# Mutating a nanobody against a bacterial thioesterase

Target thioesterase: MSSPQLPLASGLEATFEKVVPFEWTIAHYNPSLPAILSTPSMIAMMEIAAARAVECALPEGMMTLGTRIEIDHLKSCPQGSTVTAWARLDKIDGRFLYFEVEARHGNVVLGRGRVGRAIVDTKRFIKASGA

Starting nanobody: QVQLVESGGGLVQPGGSLRLSCAASGFNFDRYSVNWYRQVPGQGLEWVTSIRHVGDTYYADSVKGRFTVSRDNPKSTVSLQMNSLKPEDTGVYYCMAMNVAEYGLYHWGQGTQVTVSS

The site follows the target's N-terminal loop, including P4, L6, P7, A9 and S10, into a strand running from G11 to T15. Nearby are the target's strand residues W86, R88 and E100 and its helical residues R52, A53 and C56. Numbering is sequential along each chain and follows no antibody scheme.

All structures and binding effects here are computed, not measured. Each variant is built on and compared with the baseline, the best design so far, which is initially the starting nanobody.

## R52I

Q: Might you tell me whether R52I makes the nanobody a weaker binder?

A: Yes, it is predicted to be far weaker. The binder's R52, in CDR2, forms a salt bridge with target E13 and rests against target W86. With isoleucine, no reliable binding arrangement emerges. A short, branched side chain may be a poor substitute for long, flexible arginine, though the effects of shape and charge cannot be separated.

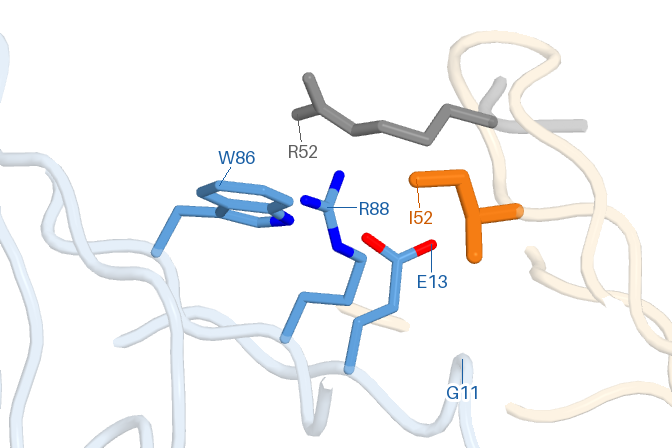
R52I beside target E13, W86 and R88, with the old side chain gray, the new one orange and target residues blue. Throughout, dashed lines are the polar contacts of just the one model drawn; the text follows the consensus of the predictions, so the two can differ.

## Y106L

Q: Which direction does binding move with Y106L?

A: Sharply downward, in the prediction. The binder's Y106, in CDR3, lies against target L6, and the leucine variant cannot be placed on the target with confidence. Leucine is hydrophobic too, so the loss suggests that this spot needs the breadth or reach of an aromatic ring.

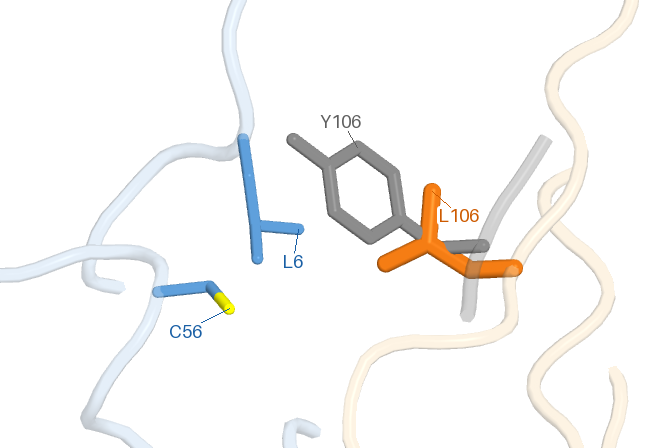
Y106L with target L6 and C56.

## N35Q/V100N

Q: May I ask whether N35Q/V100N is bad news for binding?

A: Yes, predicted binding is much worse. In the baseline, CDR1's N35 hydrogen-bonds to the backbone of target G11, while CDR3's V100 touches target E13 and T15 and pairs its backbone with that of T15. The variant has no dependable pose. Glutamine may be too long, or asparagine too polar to replace valine, but neither is tested alone.

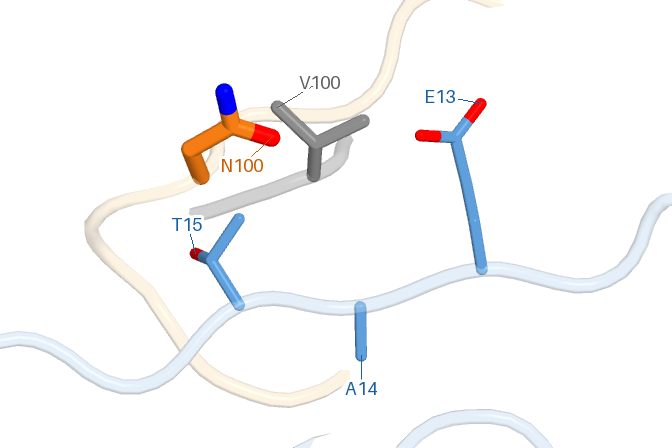
The V100N mutation with target E13, A14 and T15.

## R52N/Y103D

Q: Does R52N/Y103D weaken the nanobody's hold on the target?

A: Yes, the modelled hold is far weaker. The binder gives up both the arginine that meets target E13 and W86 and the CDR3 tyrosine that leans on target R52 and E55. Its placement becomes uncertain. Both replacements are shorter and may leave these surfaces uncovered.

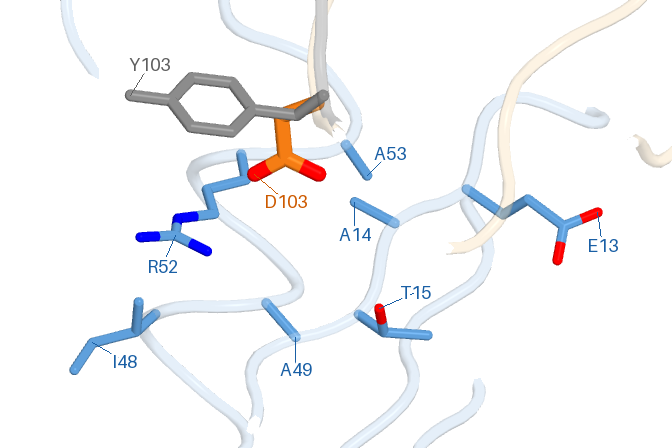
Y103D overlaid on the baseline pose, near target E13, A14, R52 and A53.

## N35D/M98S

Q: Which way does N35D/M98S send binding?

A: Steeply downward, by the computation. The binder's N35 bonds to the backbone of target G11, and its M98, in CDR3, sits against target L12. No convincing complex forms once both change. Aspartate may bury an unpaired charge, and serine may sacrifice hydrophobic contact; either could be responsible.

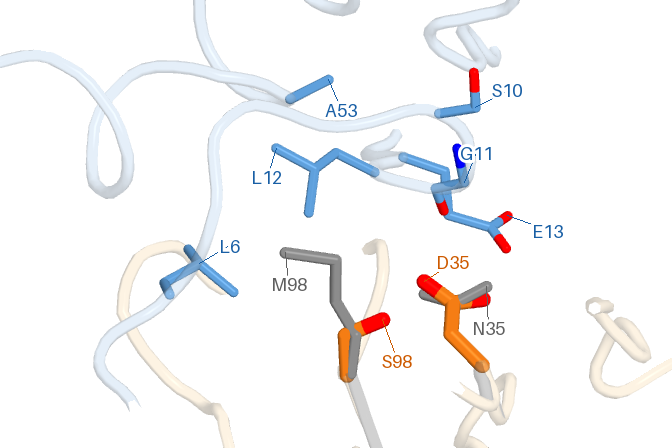
N35D/M98S overlaid on the baseline pose, with target L6, G11, L12 and E13.

## R52Y/Y106L

Q: Is R52Y/Y106L bad news for the interface?

A: Yes, binding is expected to be far poorer. The mutations replace the binder's arginine at target E13 and W86 and its tyrosine at target L6, leaving no trustworthy pose. Since Y106L causes a large loss by itself, this variant says little about tyrosine at binder position 52.

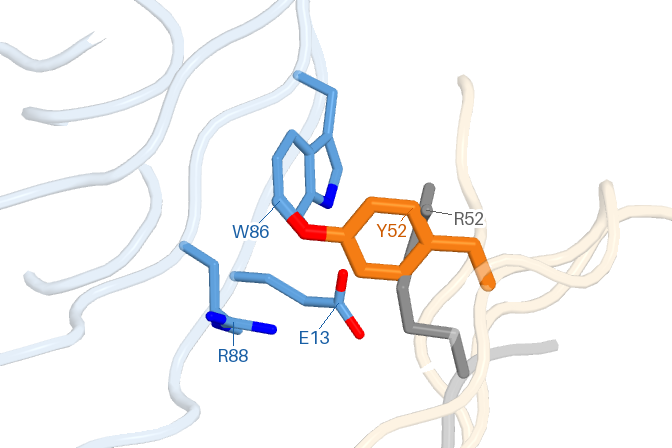
The R52Y mutation with target E13, W86 and R88.

## M98L/Y103P

Q: I wonder, does M98L/Y103P make this a weaker binder?

A: Not weaker; it is predicted to be stronger, in fact. The binder's L98 keeps methionine's contact with target L12 and also reaches E13. Its P103 still touches target R52 but trades E55 for A14, and the backbone of binder A101 gains a hydrogen bond to target R52.

The more compact side chains may let CDR3 settle closer to the target strand, although neither mutation can be credited alone. Both are carried forward in the new baseline.

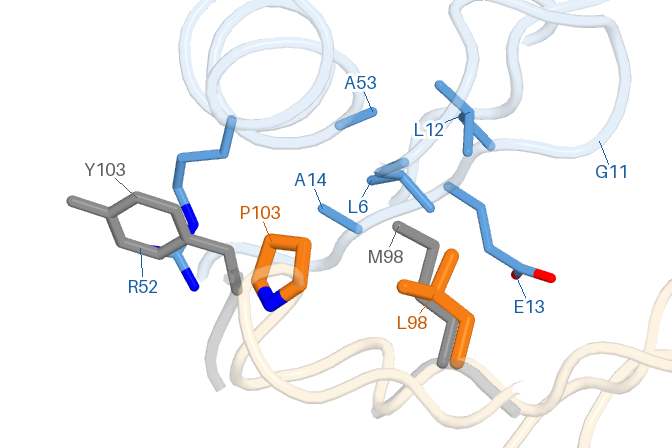
M98L/Y103P with target L12, E13, A14 and R52.

## E102D/P103F

Q: Where does binding go with E102D/P103F?

A: Downward, in the model. Binder E102 only grazes target R52, and D102 makes no lasting contact. Binder F103 meets target R52 and E55, as tyrosine does, and gives up A14. The binder also loses V100's packing against target T15 and A101's bond to target R52. A bulky ring may displace CDR3, though E102D could contribute.

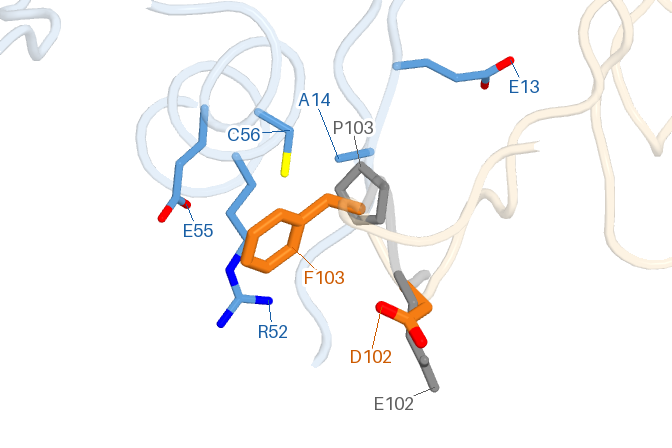
E102D/P103F with target A14, R52 and E55.

## N35S

Q: If you don't mind my asking, is N35S bad news for binding?

A: Yes, computed binding is weaker. Serine just brushes target G11 and lacks asparagine's hydrogen bond to its backbone, probably because it is too short. In CDR2, the binder's S50, R52 and Y58 lose their polar links to target R88, E13 and E100, respectively. New packing elsewhere, against target G11, A14 and W86, apparently does not compensate.

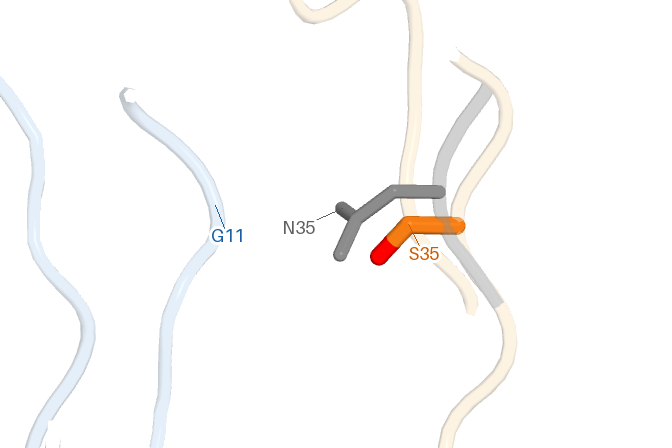
N35S beside target G11.

## S33A

Q: Could you tell me whether S33A weakens binding?

A: It is predicted to be no weaker, just about equivalent. Alanine at this CDR1 position still touches target E13 but cannot make serine's hydrogen bond to it. Binder R52 also loses its salt bridge to E13, while binder Y106 gains a bond to the backbone of target P4. These polar links to E13 thus seem dispensable here. The baseline keeps S33.

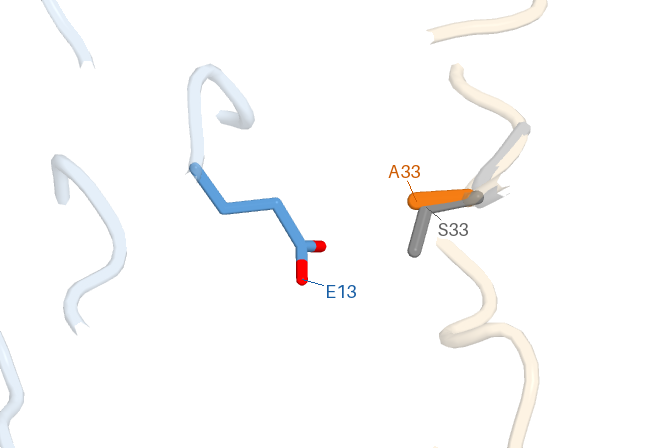
S33A beside target E13.

## P103W/Y106Q

Q: In which direction does P103W/Y106Q move binding?

A: Far downward, according to the prediction. The baseline's P103 fits against target A14 and R52, while its Y106 contacts target L6 and bonds to that residue's backbone. The variant finds no reliable placement. Losing the ring at 106 may hurt as it does in Y106L, and tryptophan may add crowding.

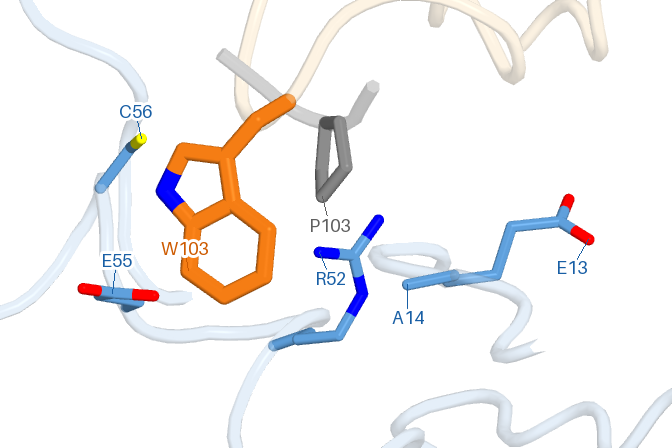
P103W overlaid on the baseline pose, with target A14, R52, E55 and C56.

## E102Y/P103W

Q: Does E102Y/P103W spell bad news for binding?

A: Yes, modelled binding declines. Binder Y102 finds no consistent partner, W103 exchanges target A14 for E55 while keeping target R52, and binder A101 loses its hydrogen bond. This echoes E102D/P103F and suggests that large rings suit position 103 less well than proline. The milder loss also hints that Y106Q contributes to the steep drop with P103W/Y106Q.

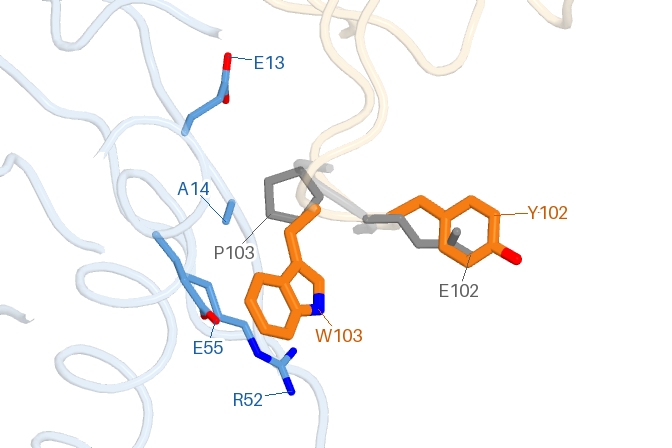
E102Y/P103W with target E13, A14, R52 and E55.

## V100A

Q: Would you say V100A makes the nanobody a weaker binder?

A: No, it is predicted to be a stronger one. Alanine preserves the backbone pairing with target T15 and the contact with E13, while its packing shifts from T15 to A14. A smaller side chain may fit this strand more snugly.

The contacts do not fully explain the gain, since the binder also loses R52's salt bridge to target E13, M96's contact with target L6 and A101's bond to target R52. V100A joins M98L/Y103P in the baseline.

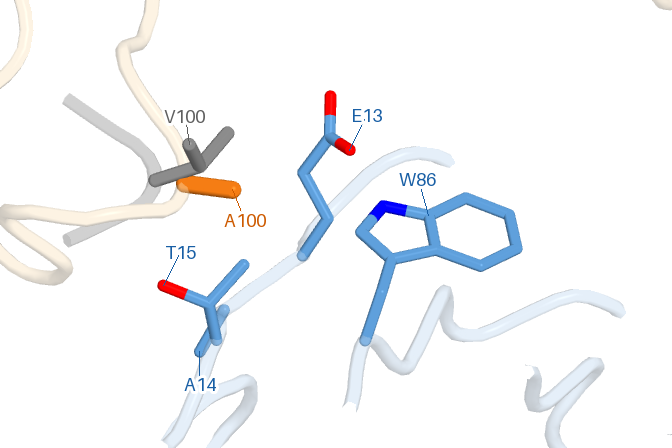
V100A with target E13, A14, T15 and W86.

## Y106F

Q: Which way does binding shift with Y106F?

A: Hardly anywhere; predicted binding stays about flat. Phenylalanine keeps the contact with target L6 and adds S3 and Q5, and binder R52 regains its salt bridge to target E13. Set beside Y106L, this suggests that the ring matters more than the hydroxyl. The baseline retains Y106.

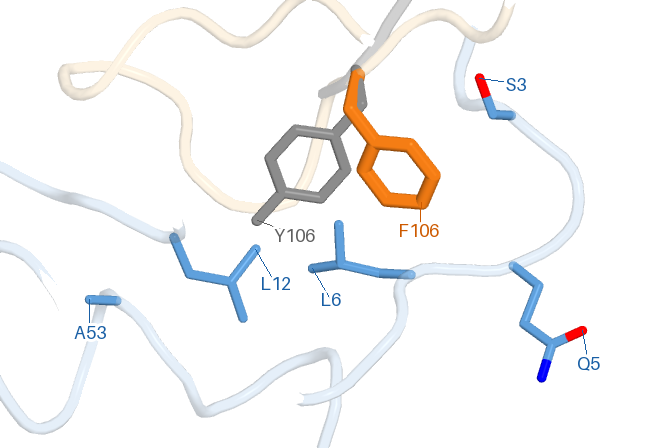
Y106F with target S3, Q5, L6 and L12.

## S33N/N35D

Q: May I ask if S33N/N35D is bad news for the binder?

A: Yes, its expected binding falls a long way. Binder S33 and N35 hydrogen-bond to target E13 and the G11 backbone, respectively, and with both replaced the complex is too uncertain to interpret. Aspartate lacks asparagine's side-chain hydrogen-bond donor, which could explain the losses in both N35D variants, though neither isolates it.

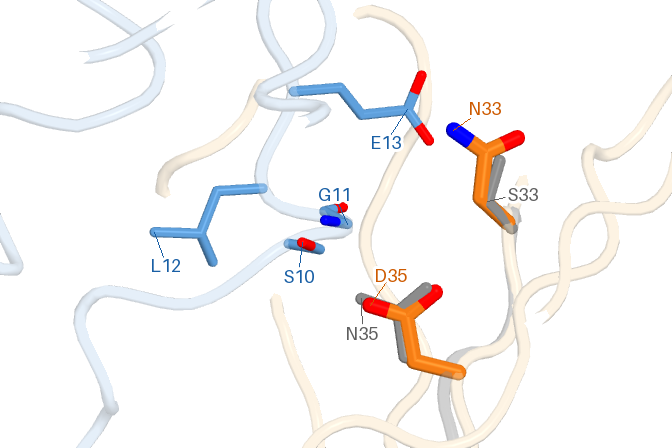
S33N/N35D overlaid on the baseline pose, with target S10, G11, L12 and E13.

## S50T

Q: Is the nanobody a weaker binder with S50T?

A: No, the two are computed to be roughly equivalent. Threonine keeps a hydroxyl at this CDR2 position, along with the hydrogen bond to target R88. It also rests against that arginine, with no evident benefit. S50 stays in the baseline.

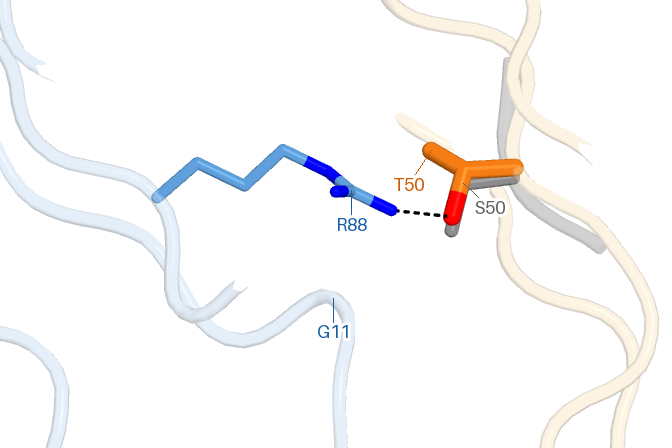
S50T with target G11 and R88.

## M98L/V100A/Y103P and what the target wants

The best design overall carries M98L/V100A/Y103P. It is predicted to bind far better than the starting nanobody, with a confidently modelled interface.

Final nanobody: QVQLVESGGGLVQPGGSLRLSCAASGFNFDRYSVNWYRQVPGQGLEWVTSIRHVGDTYYADSVKGRFTVSRDNPKSTVSLQMNSLKPEDTGVYYCMALNAAEPGLYHWGQGTQVTVSS

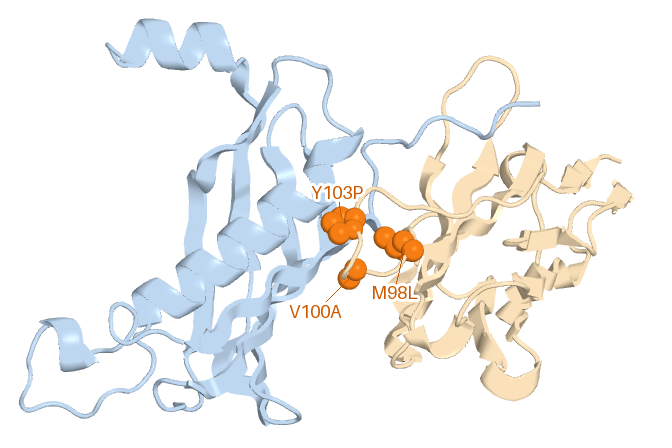
The whole final complex, with the target pale blue, the binder pale orange and the M98L/V100A/Y103P side chains as orange spheres.

The predictions favor compact, nonpolar CDR3 side chains along target L12 to T15. Alanine at binder position 100 helps by itself and keeps the backbone pairing with target T15. Leucine at 98 and proline at 103 help as a pair, with proline touching target A14 and R52.

At the target's N-terminal loop, they favor tyrosine or phenylalanine at binder position 106, against target L6. The binder's framework residues Y37, L45, W47 and W108 also cover this loop, though no variant tests them.

Elsewhere in the binder, they favor asparagine at 35 for the target's G11 backbone and arginine at 52 beside target W86, even without its salt bridge. Serine or threonine at 50 serves target R88, position 33 accepts serine or alanine, and the untested Y58 meets target R88 and E100.

The predictions argue against replacing binder N35 or R52 and against removing the ring at 106. Less certainly, because the evidence comes from paired mutations, they also disfavor polar residues at 98 and 100 and bulky aromatics at 103.